The surface of adenylate kinase isoenzyme 6 homolog from Dictyostelium discoideum covered by this nanobody comprised a largely helical patch of mixed acidic and hydrophobic residues, together with neighbouring strands and loops. All structures and binding effects described here were computed, not measured in the laboratory.

Target sequence: MNIKRNKPNILITGTPGTGKTSLAGVIASNNEMNHIDISSAVKEKELHDGWDSEFQCYILDEDKVCDEFEDVMVKGGNVVDHHGCEWFPERWFDLVIVLRTDIKILNDRLEKRNYNQHKITNNLDCEIMQVILDEARNSYKQEIVVELPSTTLEDNENNQNFISQWIQNWYEKNN

Starting nanobody: QVQLVESGGGLVQAGGSLRLSCAASGFTLSTYPMAWFRRAPGKEREFVAAISSDGGSTYYTDSVKGRFTISRDHAKNTVSLQMNSLRPEDTAVYYCARKGLSRYTLADGFKLYWGQGTRVTVSA

Co-folded model of the target and the binder:
Amino acid sequence: MNIKRNKPNILITGTPGTGKTSLAGVIASNNEMNHIDISSAVKEKELHDGWDSEFQCYILDEDKVCDEFEDVMVKGGNVVDHHGCEWFPERWFDLVIVLRTDIKILNDRLEKRNYNQHKITNNLDCEIMQVILDEARNSYKQEIVVELPSTTLEDNENNQNFISQWIQNWYEKNN
Amino acid sequence: QVQLVESGGGLVQAGGSLRLSCAASGFTLSTYPMAWFRRAPGKEREFVAAISSDGGSTYYTDSVKGRFTISRDHAKNTVSLQMNSLRPEDTAVYYCARKGLSRYTLADGFKLYWGQGTRVTVSA
């Protein structure tokens, strides 16, 4: 039996460029929750096991990340943003959001980053293959996995409203 | 050790058919979404088709819709690409791909793991 928490934990995942960090930050701010940006934490807290020169980023150490955040996740009230999902303890999350972005729009967003073309192509291909959605459905119970569009500003507003309503309902169920 | 081996390529006349196969060793295909990509001479790699881990969803680039069919065979641990009504512009090296191994989880972005490829040449 898991320790009951008085605030929920939410994972917001998706391919780079789908707007995970922006959405997670707004949800956390609006609902008095803690935004955990895994990419930032890996760098700032040295939760890595090497550097990938091809993609110009750290190779994260999953065990170090889990150890670092275990206590915070047990307390609850977190919005975690990460482009993966399958290696986290399943018990950490009450909701798993998978953001999806139209390929033409995602390409435009990635071109505005300082990614080399190889990195852009790999991330677009992963979105086309639905890698993260497939991993979420294999790693978490279907009832907590929610696929949301994240192509337009209207999508972003709708997503904020959906998640805020979900949080309110969660509190009502867990008084 | 994880390996992907493509086969079934060759020379074929326009309008003909080929069936490509991707055999996996070191892992079970049913736990991963799989895809076919191709690289034409002098061009960048492009997406062709993908299939979900459970086989319930398939996706195709526009230029191959209605002509190519991706499928998986769990008993044989293979993914196949049936290519019909082939055109000269389908000439390429075809690769199968999956997401990279978990020990290479990147803090930003994804890498795909590729096979060695199989050459398809479609003559006019």
């Amino acid at each position: 039996m898991n320790i009951k928490r008085n605030k929920p934990n939410i994972l917001i995942t998706g391919t780079p460029g789908t707007g995970k960090t922006s959405l997670a930050g707004v949800i956390a701010s609006n609902n008095e929750m803690n935004h955990i940006d895994i990419s930032s934490a890996v760098k700032e807290k040295e939760l890595h096991d090497g550097w990938d020169s091809e993609f110009q980023c750290y190779i994260l150490d999953e065990d170090k990340v889990c150890d670092e955040f275990e206590d915070v996740m047990v307390k609850g009230g977190n919005v975690v943003d990460h482009h993966g999902c399958e290696w986290f303890p399943e018990r950490w999350f009450d909701l798993v959001i998978v953001l999806r972005t139209d390929i033409k729009i995602l390409n435009d967003r990635l071109e505005k980053r300082n990614y080399n073309q190889h990195k852009i192509t790999n991330n677009l291909d992963c979105e086309i293959m639905q890698v993260i959605l497939d991993e979420a459905r294999n790693s978490y119970k279907q009832e907590i996995v929610v696929e949301l569009p994240s192509t337009t500003l209207e999508d972003n507003e709708n997503n904020q409203n959906f998640i805020s309503q979900w949080i309110q309902n969660w509190y009502e169920k867990n008084n | 050790q994880v390996q992907l081996v493509e086969s079934g390529g060759g020379l074929v006349q326009a309008g003909g058919s080929l069936r490509l196969s991707c055999a996996a060793s070191g892992f079970t295909l049913s736990t991963y979404p799989m895809a076919w990509f191709r690289r034409a001479p002098g061009k960048e790699r492009e997406f062709v088709a993908a299939i979900s881990s459970d086989g319930g969803s398939t996706y195709y680039t526009d230029s191959v819709k209605g002509r190519f069919t991706i499928s998986r065979d769990h008993a044989k641990n293979t993914v196949s690409l049936q290519m019909n009504s082939l055109r000269p512009e389908d000439t390429a090296v075809y690769y199968c791909a999956r997401k990279g191994l978990s020990r290479y989880t990147l803090a930003d972005g994804f890498k795909l793991y590729w096979g060695q490829g199989t050459r398809v040449t479609v003559s006019a």

Numbering is sequential along each chain and follows no antibody scheme. Initially, the binder's CDR1, CDR2 and framework covered target residues between Asp125 and Asn138, while CDR3 paired with the backbone of target Tyr58 and Leu60.

With the starting design as parent, P33Q and Y59S together sharply lowered predicted affinity. Binder Pro33 had rested against target Val131 and Asp134, and binder Tyr59 had hydrogen-bonded to target Gln130. The mutant could not be placed reliably, and neither change could be blamed alone.

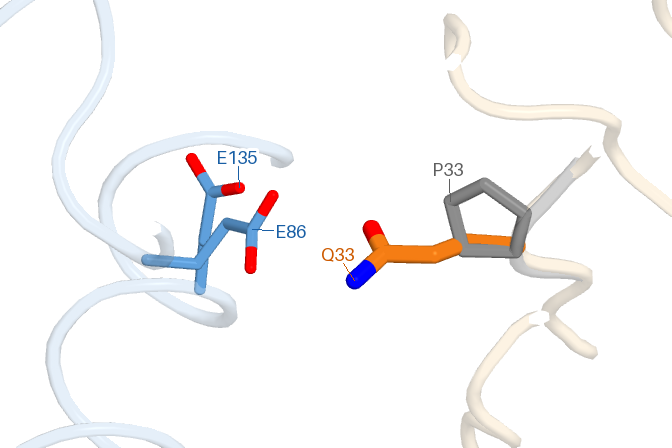
P33Q with target Glu86 and Glu135, the parent superimposed on the new pose (old side chain gray, new orange, target residues blue). In every panel, a dashed line is a polar contact in that particular model; the text follows the consensus of the predictions, so the two can differ.

In the L106P mutant, modelled recognition was poorer. Leu106 in CDR3 had contacted target Asp52, Phe55 and Cys57, with a backbone hydrogen bond to His83. Proline merely touched target Ser39 and His83, and binder Thr105 lost its pairing with target Leu60, suggesting that the ring distorted the loop.

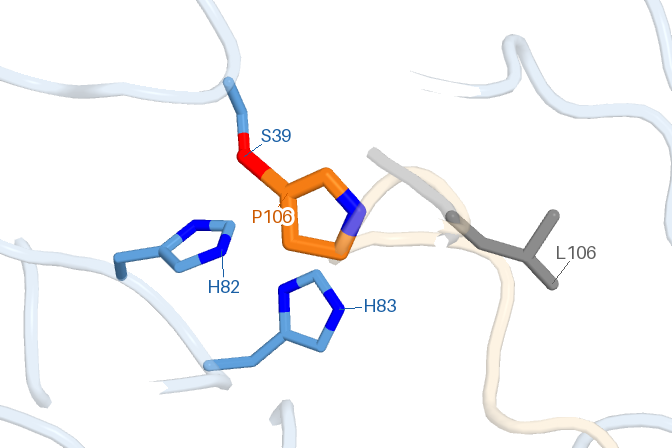
L106P with target Ser39, His82 and His83, the parent superimposed on the new pose.

The predicted effect of T105V on binding was essentially null. Valine gave up a hydrogen bond to target Glu62 but kept the CDR3 backbone paired with target Leu60, so the hydroxyl appeared dispensable.

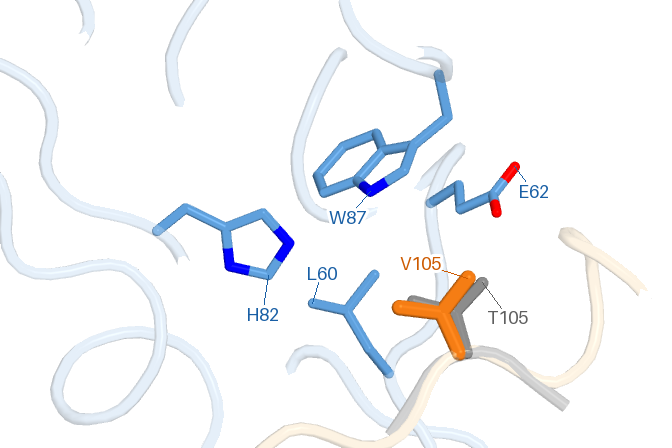
T105V beside target Leu60, Glu62, His82 and Trp87.

Given P33H and A107M, computed binding dropped steeply. Ala107 in CDR3 had made backbone hydrogen bonds to target Ser39 and Tyr58. Either larger side chain might have crowded the interface, but no dependable pose emerged to show which.

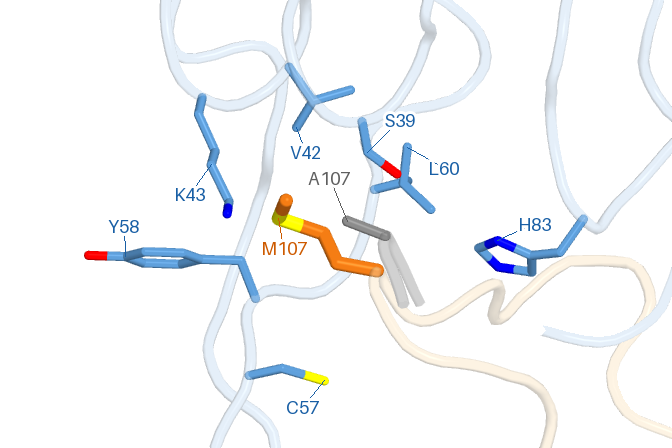
A107M among target Ser39, Val42, Tyr58 and Leu60.

Relative to the parent, S53R with L112I greatly lowered expected affinity. Ser53 in CDR2 had hydrogen-bonded to target Asp134 and Asn138, while Leu112 in CDR3 had lain against target Asp125, Cys126 and Met129. The mutant's placement was too uncertain to explain the loss.

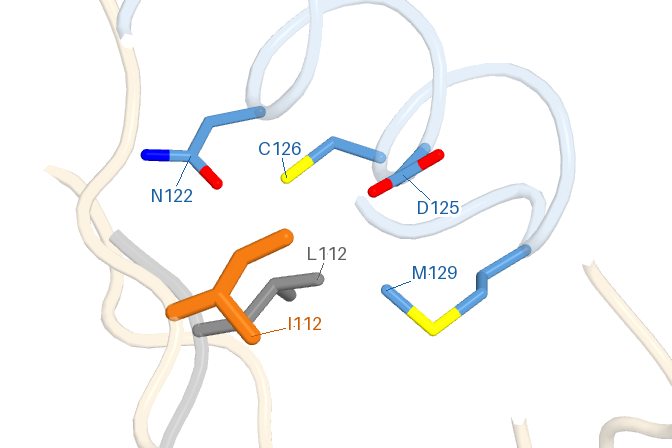
L112I with target Asn122, Asp125, Cys126 and Met129.

In the P33W mutant, predicted recognition was far poorer. Tryptophan kept proline's partners and added a hydrogen bond to target Asp134. However, framework Ala35 and Phe37 lost target Met129, and framework Arg45 lost its salt bridge to target Asp125, as though the indole had shifted the nanobody.

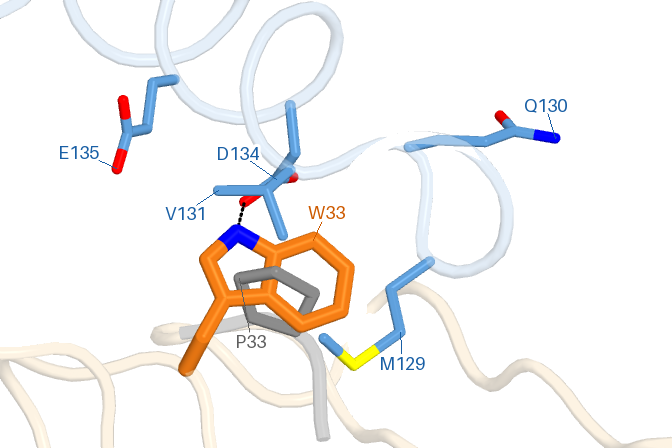
P33W against target Met129, Val131 and Asp134.

The computed effect of K99R was unfavorable. Like lysine, arginine at this CDR3 position formed salt bridges with target Glu86 and Glu135 and touched Val131, so the contacts did not explain the decline.

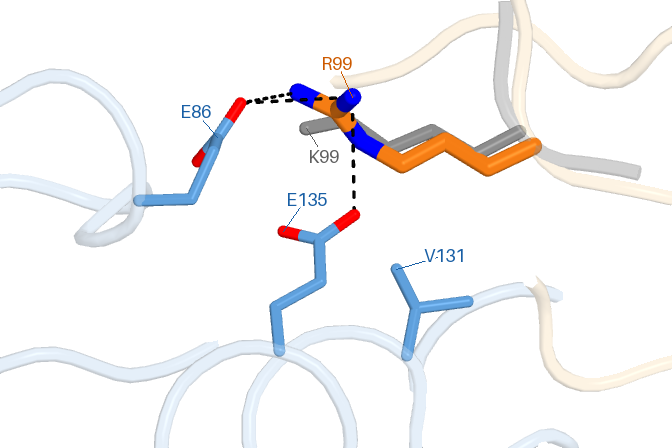
K99R with target Glu86, Val131 and Glu135.

With A50W, modelled binding dropped. Ala50 in CDR2 had touched target Met129; tryptophan also bonded to that residue's backbone and reached Gln130. Binder Ser53, however, lost hydrogen bonds to target Asp134 and Asn138, possibly the cost of accommodating the ring.

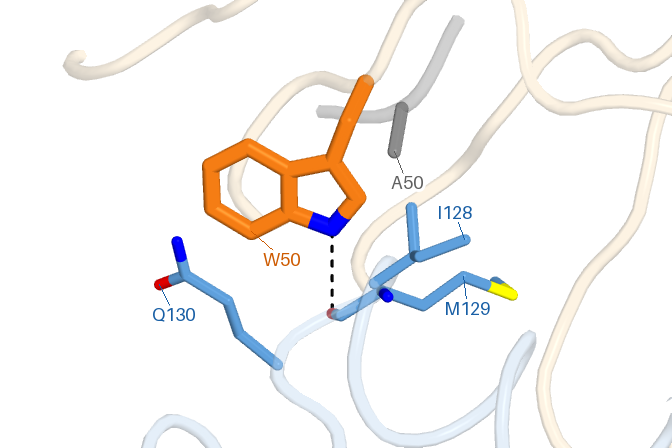
A50W beside target Ile128, Met129 and Gln130.

Against the still unchanged parent, G109A raised predicted affinity and was carried forward. This CDR3 residue kept its backbone hydrogen bond to target His83 and gained contact with Phe55 and Lys119. The methyl group may have filled a gap or restrained the loop.

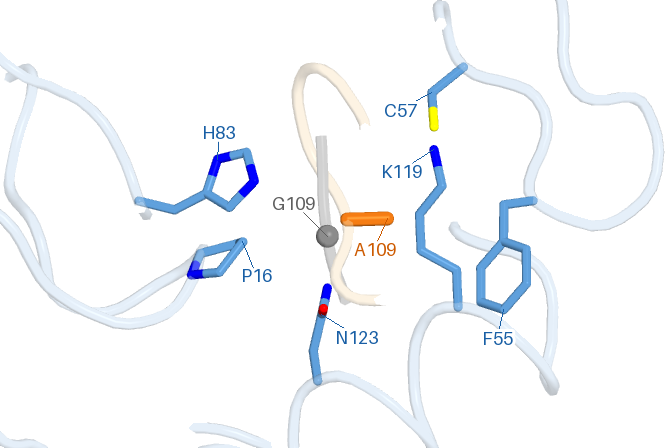
G109A among target Phe55, His83 and Lys119.

In the mutant combining M34I and Y104G, computed recognition was better, and both changes were retained. Position 34 in CDR1 only grazed target Met129 before and after. In CDR3, tyrosine's contact with target Ile59 gave way to backbone hydrogen bonds from Gly104 and Thr105 to target Glu62. Glycine plausibly let the loop settle there, although neither change was tested alone.

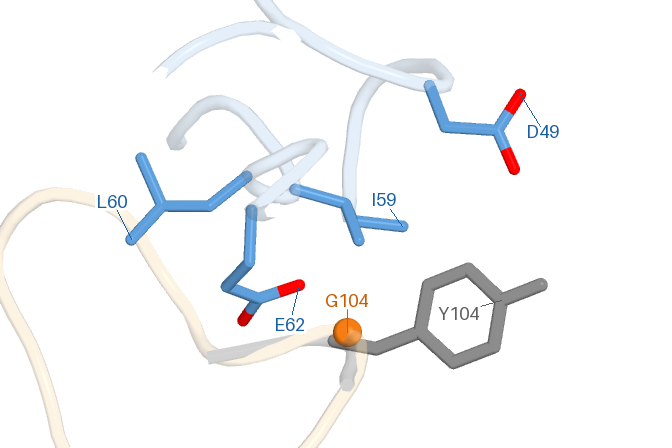
Y104G near target Ile59, Leu60 and Glu62.

The joint effect of T105L and L106I on predicted binding was unfavorable. Binder Leu105 lacked threonine's side-chain bond to target Glu62, whereas Ile106 kept its predecessor's partners. Binder Gly104 also lost its bond to target Glu62, and binder Ala107 its packing against target Tyr58, hinting at a poorer fit along the strand.

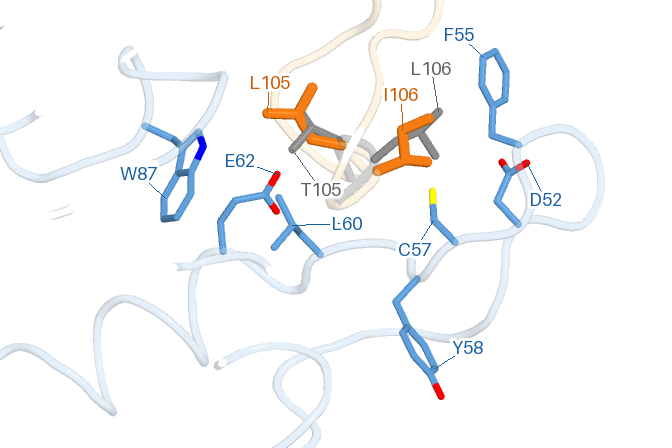
T105L and L106I with target Asp52, Phe55, Cys57, Leu60 and Glu62.

Given F110P, expected binding rose, and this mutant became the parent. Proline preserved phenylalanine's contacts with target Pro16, His83, Cys126 and Ile132, though not Thr15, and the backbone hydrogen bond moved from target Asn123 to Asn122. Since the smaller ring added no packing partners, the benefit may have come from fixing a turn in CDR3.

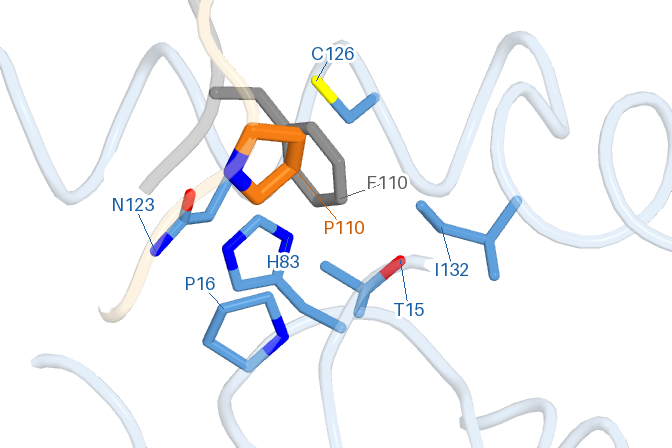
F110P among target Pro16, His83, Asn123, Cys126 and Ile132.

K99S kept modelled affinity near the parent's and was not adopted. Serine still touched target Val131 but lost the salt bridge to Glu135. Binder Leu101 came into contact with both, perhaps compensating.

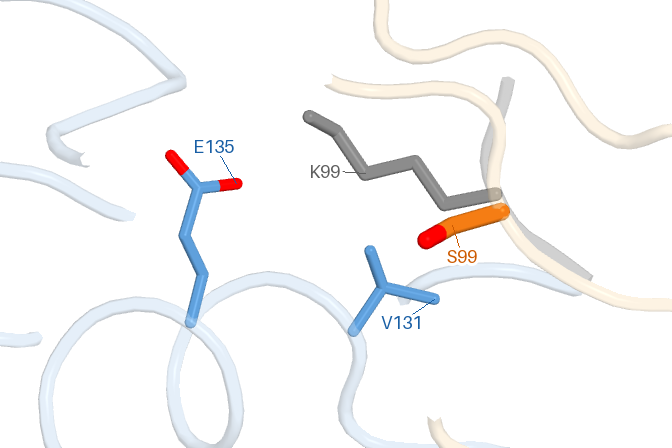
K99S with target Val131 and Glu135.

In the T105L mutant, predicted recognition was intact but no better, so the parent stayed. Leucine kept the backbone bonds to target Leu60 and Glu62 and reached Trp87. This pointed to L106I as the liability in the earlier pair, although the parents differed.

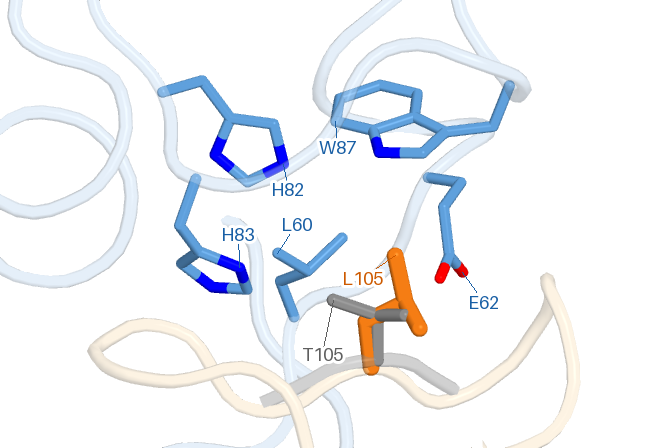
T105L beside target Leu60, Glu62 and Trp87.

The computed effect of T31G with P33I was favorable, and both CDR1 changes were kept. Binder Thr31 had lacked a steady partner, and glycine only brushed target Asn138. Isoleucine extended proline's contacts to target Met129 and Gln130 and added a backbone hydrogen bond to Asp134. A branched aliphatic group with a free backbone amide may have suited this patch better than proline or bulky tryptophan, but its contribution was not isolated.

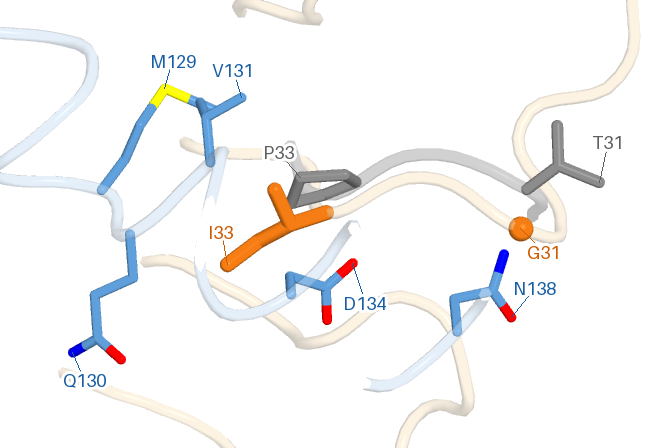
T31G and P33I with target Met129, Gln130, Val131, Asp134 and Asn138.

With A107S and A109H, predicted binding stayed level, and the parent was retained. Serine added a hydrogen bond to the backbone of target Tyr58; histidine bonded to target Asn122 and touched Pro16, Phe55, Lys119 and Asn123. These gains may have been offset, since binder Pro110 lost target Ile132 and binder Asp108 switched its salt bridge from target Lys119 to Lys43.

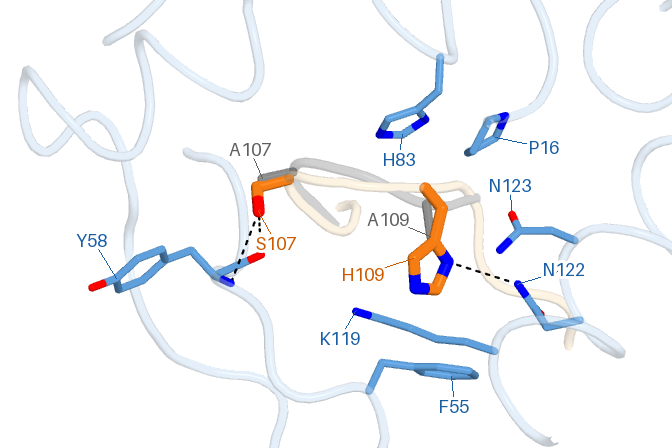
A107S and A109H among target Phe55, Tyr58, His83, Lys119 and Asn122.

The best design overall carried T31G, P33I, M34I, Y104G, G109A and F110P, and was predicted to bind far better than the starting nanobody, through a confidently modelled interface.

Final sequence: QVQLVESGGGLVQAGGSLRLSCAASGFTLSGYIIAWFRRAPGKEREFVAAISSDGGSTYYTDSVKGRFTISRDHAKNTVSLQMNSLRPEDTAVYYCARKGLSRGTLADAPKLYWGQGTRVTVSA

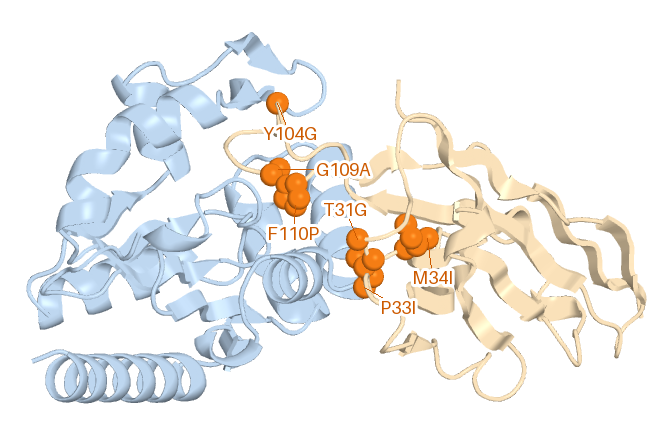
The final complex, with the target pale blue, the binder pale orange and the changed side chains as orange spheres.

The predictions favored a binder that held two regions at once. Around target Met129, they favored hydrophobic packing from binder Ile33, Ala35, Phe37, Phe47 and Leu112, bordered by Arg45 and Ser53 as polar partners for target Asp125 and Asp134. From target Tyr58 to Glu62, they favored backbone hydrogen bonding by CDR3, with glycine at binder position 104, leucine at 106 and a small residue at 107, followed by Ala109 and Pro110 against target His83. Binder Asp108 and Lys111 complemented the charges of target Lys119 and of Asp52 and Glu54, respectively.

Binder position 105 tolerated valine or leucine, and position 99 tolerated serine. The predictions disfavored tryptophan at 33 or 50, arginine at 99, and proline or possibly isoleucine at 106. Extra contacts alone were no guarantee of improvement, and compact side chains that preserved both the framework packing and the strand pairing were the safer choice.